A glycine, with no side chain to cover its backbone, sits just past the end of a helix in this site on a bacterial GCN5-related N-acetyltransferase. All structures and binding outcomes here are computed, and none has been tested by experiment.

Target sequence: MSAAVIESERLRLRCWEPRDRAVLHAHCRDPEVMAYIGPVLDEQQADELLARQHRYLQEHGFCFWAVERKRDGALLGFCGLKPGAPDTPIADDVEIGWRFGREYWGRGYAREAAAASLAWGWRTLDAARIVAITVMQNQRSWRLMERLGMHRVAGGDFDHPAVPDGSPLKRAILYAIDRPDEIPR

Starting minibinder, 93 residues: KTPYEKLVAMFERRIGHLRRHIAALARAMPEPDMFYNTGMKVANRVFASIYKDFEAYKSRLTPEEVEKVKAMLEKKKKEIEETIEKYRQEKLQ

Folding the sequences together gives this model.
Amino acid sequence: MSAAVIESERLRLRCWEPRDRAVLHAHCRDPEVMAYIGPVLDEQQADELLARQHRYLQEHGFCFWAVERKRDGALLGFCGLKPGAPDTPIADDVEIGWRFGREYWGRGYAREAAAASLAWGWRTLDAARIVAITVMQNQRSWRLMERLGMHRVAGGDFDHPAVPDGSPLKRAILYAIDRPDEIPR
Amino acid sequence: KTPYEKLVAMFERRIGHLRRHIAALARAMPEPDMFYNTGMKVANRVFASIYKDFEAYKSRLTPEEVEKVKAMLEKKKKEIEETIEKYRQEKLQ
């Protein structure tokens, strides 16, 4: 049994393993999965995404985790927390993110993984809020943010420096959720 | 449950999650010094958060209960540090 960092009813969120590479690459080549993120990734670009998760793990002890389904061990995608993107208004925030293979959409997996990730963040990090970014066109994503209890941040929209000028994905929208009170005052 | 019992239960749950996290890092990070540095960073962060919450809650505890919580947290932190060192040593073999 893999040692999970986070467990939920159906899922284990765990550190990346070499066997995950092929599935991650397949998700990154799927234009529907990547539709609101950017161009599909070649092998080198997908390996860089994975290497970035290793660096976050090394530097902070957390990253976007591999999401494994308990019943069959399938790798569904990734979900977790990371430092906010550098050179953005959220650079000093904790950011939540997820990306799931198309075959796993519409089954509540992203909501389950993201809810468990938020709970984990409140237990392990000293963050006053957790944020998420997406684009306005990605209704699936920001509706999920709302179902998680996140709210759209007024005046929080920004042009993402890592997205090319002229891209329809340039303008990010910002959602946030404040740390809940756990101990009565 | 008393305020003391609630606080101890909450801290023990967070420390249990920390143990699971440290074990996951040990499995994922074969290099001993890298594992050690990351594991200690994670442990220190969780305990800093625990101590911050303890300070905020102290006024609901008797002086005797405050000393019991301090002793428990110090013992648990040392046990976590020993667990991290044990994993590090296993990687050196």

That glycine is the target's Gly61. His21, on the binder's first helix, hydrogen-bonds to its backbone, while the second helix runs along target residues Gln58 to Gly61. Each candidate makes one substitution in the baseline, the best design so far.

Carrying V42S, the binder is predicted to bind far more weakly than the baseline. Val42, on the second helix, rests against target Gly61, whereas serine yields no reliable model of the complex. A small polar group probably covers this backbone less well than branched, nonpolar valine.

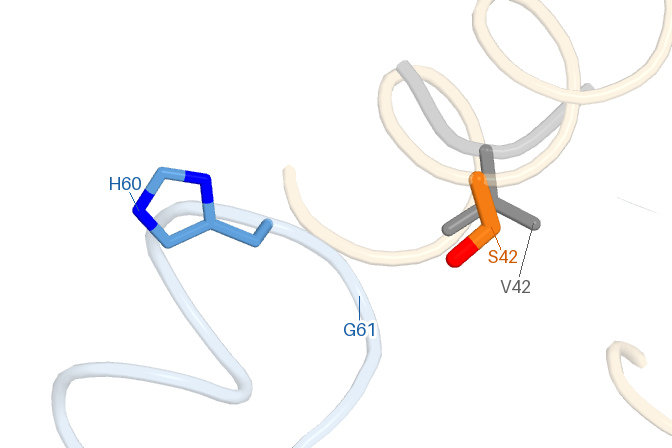
V42S is shown with the old side chain in gray, the new in orange, and target His60 and Gly61 in blue. In every panel, a dashed line is a polar contact in that particular model; only those that persist from model to model count as bonds in the text.

R60I is expected to make a far tighter binder, and it becomes the baseline. Loop residue Arg60 lies against target Arg185, while isoleucine has no lasting target contact, so relief of charge repulsion may contribute. The binder also shifts: its Arg14 gains a salt bridge to target Asp126 and its His17 meets target Thr124, while first-helix contacts with target Ala4, Val5 and Leu57 drop away.

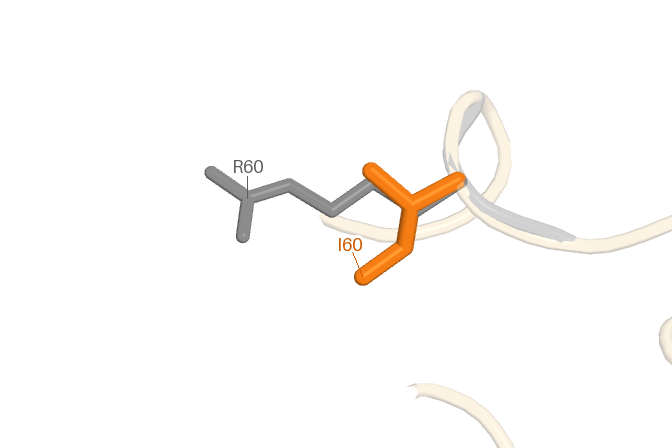
R60I is shown with the old binder overlaid on the new pose and no target residue near enough to draw.

Against this baseline, R14Y loses heavily on predicted binding. Tyrosine at this first-helix position leans on target Arg123 in place of Asp126, and the binder docks differently. The lost salt bridge, which a neutral ring cannot form, may help set the orientation.

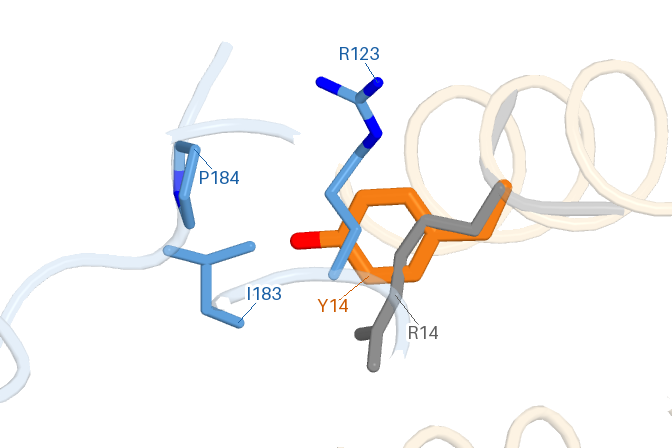
R14Y is shown near target Arg123, Ile183 and Pro184, with the old binder overlaid on the new pose.

With H21L, modelled binding is severely impaired. His21 hydrogen-bonds to target Gly61 and nestles against target Trp120, Thr124 and Leu125. Leucine touches target Val5, Trp65 and Trp120 in a shifted pose that breaks binder Arg14's salt bridge. Nonpolar packing apparently cannot replace a ring that both packs and hydrogen-bonds.

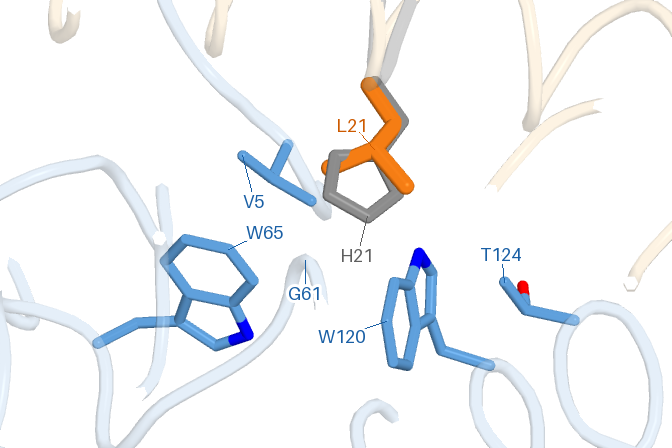
H21L is shown among target Val5, Gly61, Trp65, Trp120 and Thr124, with the old binder overlaid on the new pose.

R45Y is predicted to make a far looser binder. Arg45, on the second helix, hydrogen-bonds to the backbone of target Glu59 and lies along target His60. With tyrosine, no dependable pose emerges, perhaps because a rigid ring fits poorly here.

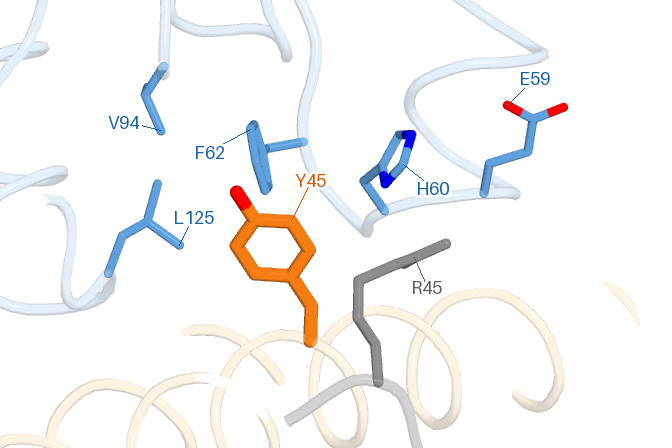
R45Y is shown with target Glu59, His60, Phe62, Val94 and Leu125.

L18V loses to the baseline by a wide computed margin. First-helix Leu18 only grazes target Thr124, and valine holds no stable target contact, yet the pose changes. So slight a contact does not explain the loss; valine may disturb the binder's own helix or core.

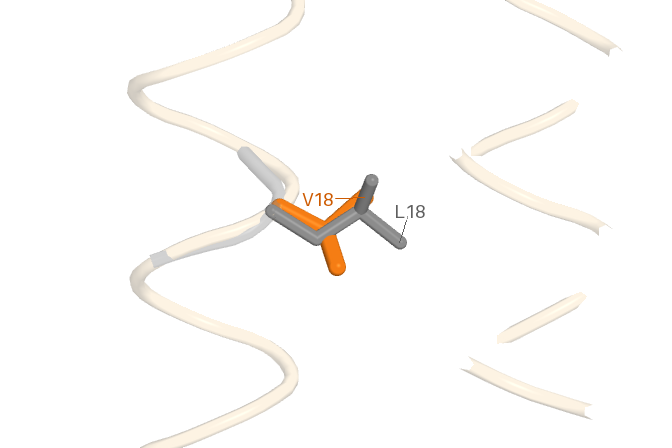
L18V is shown with the old binder overlaid on the new pose and no target residue near enough to draw.

Carrying H17R, the binder improves in predicted binding, and this candidate becomes the baseline. First-helix His17 contacts target Arg123, Thr124 and Leu125. Arginine still meets the first two, hydrogen-bonds to the Leu125 backbone and forms a salt bridge with target Asp126. These polar gains seem to outweigh lying against the target's like-charged Arg179.

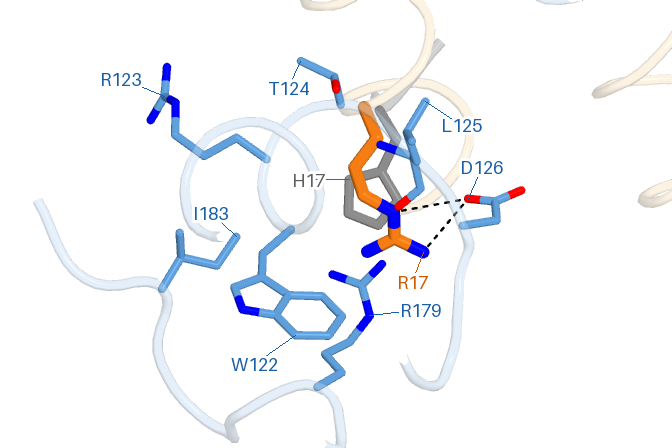
H17R is shown with target Trp122, Arg123, Thr124, Leu125, Asp126, Arg179 and Ile183.

M29L is expected to leave binding neither tighter nor looser. Either side chain at this loop position rests on target Leu57, suggesting that both supply enough nonpolar surface. Binder Met34 picks up target His54 and Leu57, while binder Ala28 leaves target Val5.

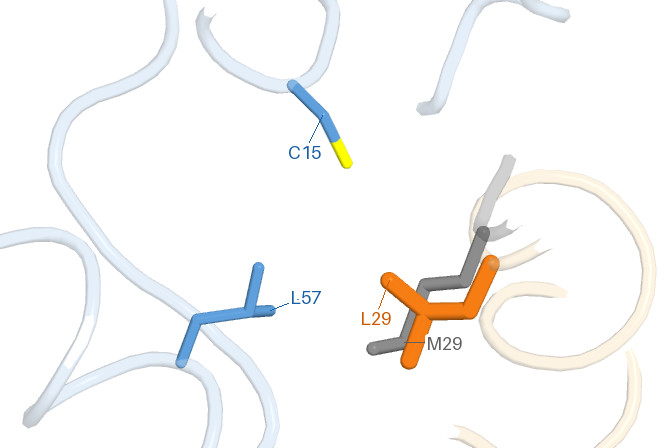
M29L is shown beside target Cys15 and Leu57.

Against the baseline, R27K ties on predicted binding. This first-helix arginine skims target Ala3, and lysine skims both Ala3 and Ala4. The charge is preserved and little contact is at stake.

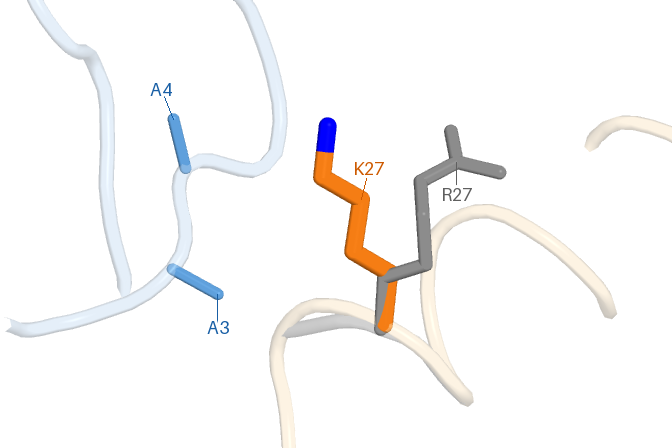
R27K is shown beside target Ala3 and Ala4.

With R20E, modelled binding is essentially unchanged. First-helix Arg20 lies against target Arg123 and hydrogen-bonds to its backbone, whereas glutamate only brushes target Arg123 and Thr124. Removing the repulsion between two arginines may offset the lost bond.

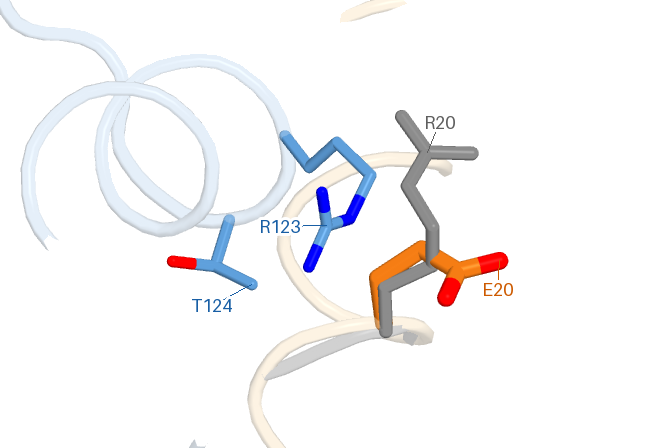
R20E is shown with target Arg123 and Thr124.

L25A is predicted to make a looser binder. First-helix Leu25 covers target Gly61, which alanine scarcely reaches. Binder His21 also moves its hydrogen bond from target Gly61 to His60 and leaves target Trp120, so leucine's bulk may help keep it seated.

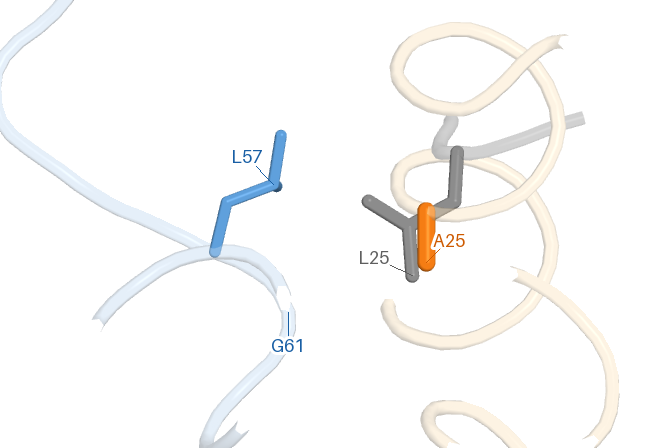
L25A is shown with target Leu57 and Gly61.

P30H ties with the baseline on computed binding. The loop proline has no persistent target contact, and histidine just reaches target Ala3, consistent with a position on the rim of the interface.

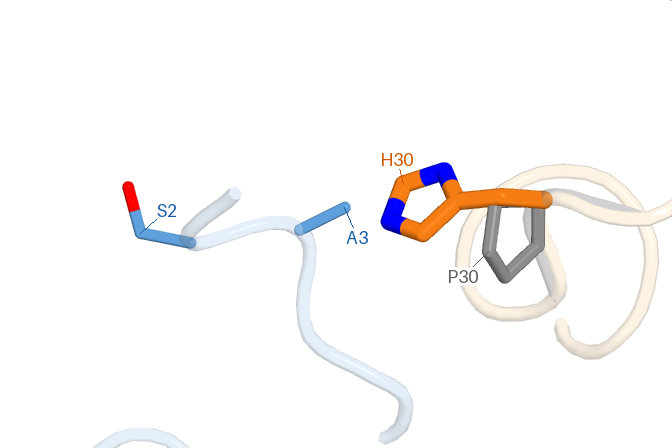
P30H is shown near target Ser2 and Ala3.

Carrying V46N, the binder shows about the same predicted binding. Valine and asparagine at this second-helix position both make only glancing contact with target Asp126, which may be why the added polarity matters little.

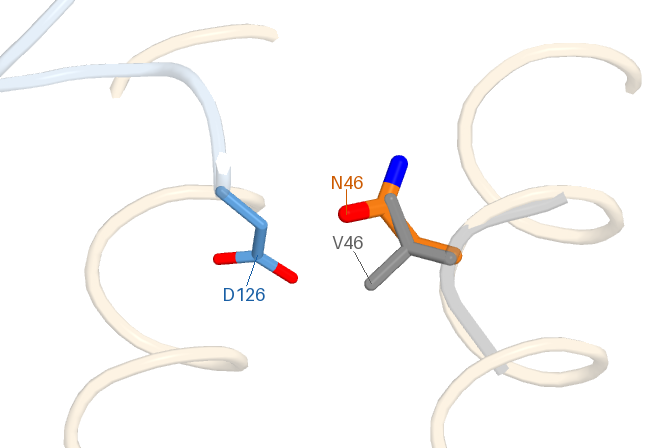
V46N is shown beside target Asp126.

R45S is expected to make the binder neither tighter nor looser. Serine gives up arginine's contacts with target Glu59 and His60 at no evident cost. Although the baseline has changed since R45Y, this suggests that tyrosine's bulk, more than arginine's absence, caused that loss.

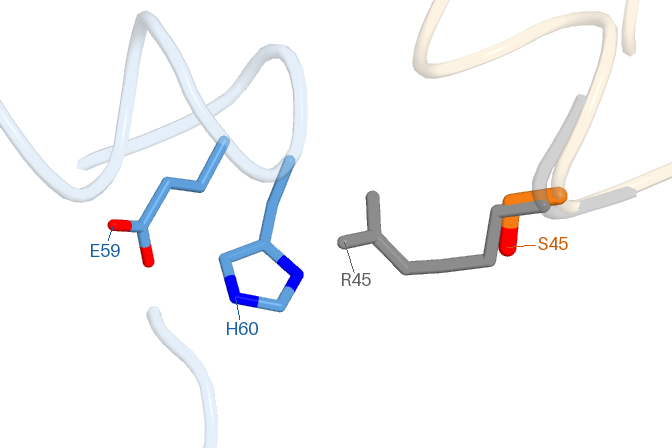
R45S is shown with target Glu59 and His60.

Against the baseline, A28I is a predicted tie. First-helix Ala28 touches target Val5, and isoleucine extends to target Cys15 and Trp65. Losses elsewhere, including binder Arg17's salt bridge to target Asp126, may cancel the extra packing.

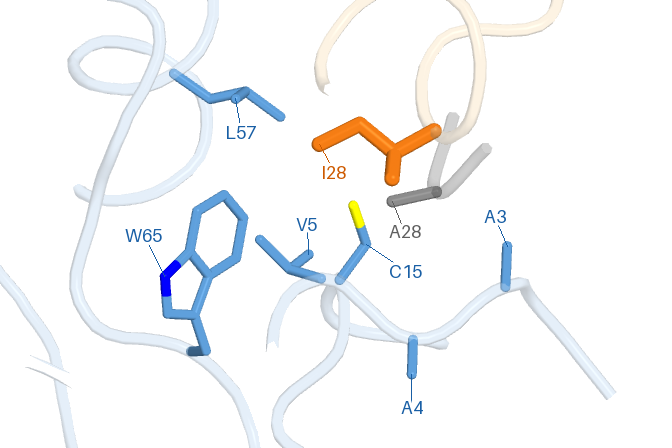
A28I is shown among target Ala3, Ala4, Val5, Cys15, Leu57 and Trp65.

With A28R, computed binding is greatly impaired. Arginine retains target Val5, adds Ala3 and hydrogen-bonds to the Ala4 backbone. The changes elsewhere resemble those with isoleucine, so the contacts alone do not explain the drop. Placing a charge against a nonpolar patch is a plausible cause.

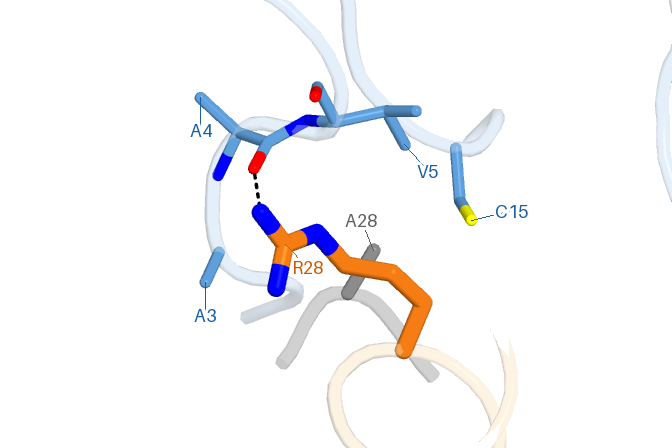
A28R is shown with target Ala3, Ala4, Val5 and Cys15.

L25S is predicted to loosen binding. Like alanine, serine hardly reaches target Gly61, and binder Ala28 and Arg45 lose their packing against target Val5 and His60, respectively. Two small replacements now point to a need for bulk here.

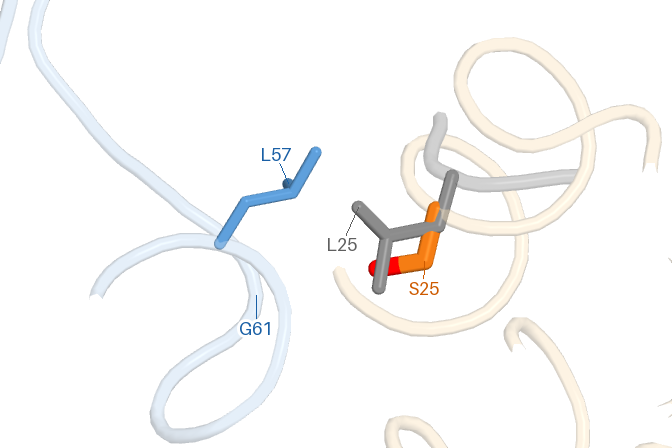
L25S is shown with target Leu57 and Gly61.

K41Q draws level with the baseline on modelled binding. Second-helix Lys41 forms a salt bridge with target Glu59, and glutamine keeps the packing without the charge pair. The bridge seems to add little, as is common for ion pairs exposed to water.

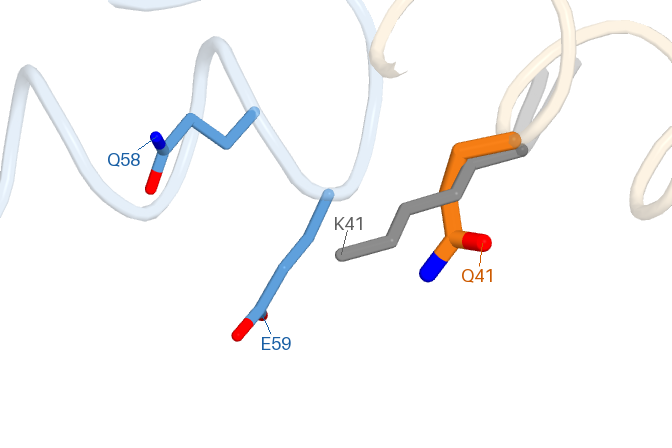
K41Q is shown beside target Gln58 and Glu59.

The best design overall carries R60I and H17R and none of the other substitutions. Its interface is modelled with confidence, and it is predicted to bind far better than the start.

Final sequence: KTPYEKLVAMFERRIGRLRRHIAALARAMPEPDMFYNTGMKVANRVFASIYKDFEAYKSILTPEEVEKVKAMLEKKKKEIEETIEKYRQEKLQ

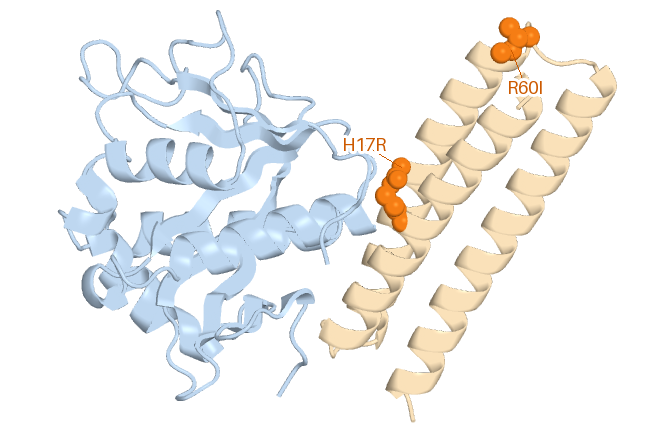
The final complex is shown with the target in pale blue, the binder in pale orange, and the H17R and R60I side chains as orange spheres.

The predictions favor a binder whose first helix spans the target from Gly61 to Asp126. At one end, they prefer arginines at binder positions 14 and 17, both paired with target Asp126. At the other, they prefer binder His21, bonded to the backbone of target Gly61 and packed against target Trp120, with nonpolar bulk from binder Leu25 and Val42 covering target Gly61 and His60. Binder Leu18 is also favored over valine despite its slight contact, and isoleucine over arginine at position 60, where arginine meets a like charge on the target.

The models disfavor tyrosine at binder positions 14 and 45, leucine at 21, small side chains at 25, serine at 42, and arginine at 28, where nonpolar alanine and isoleucine both fit. They tolerate serine at 45 and the single substitutions tried at 20, 27, 29, 30, 41 and 46, so a hydrogen bond or salt bridge in a model does not by itself mark a position as essential.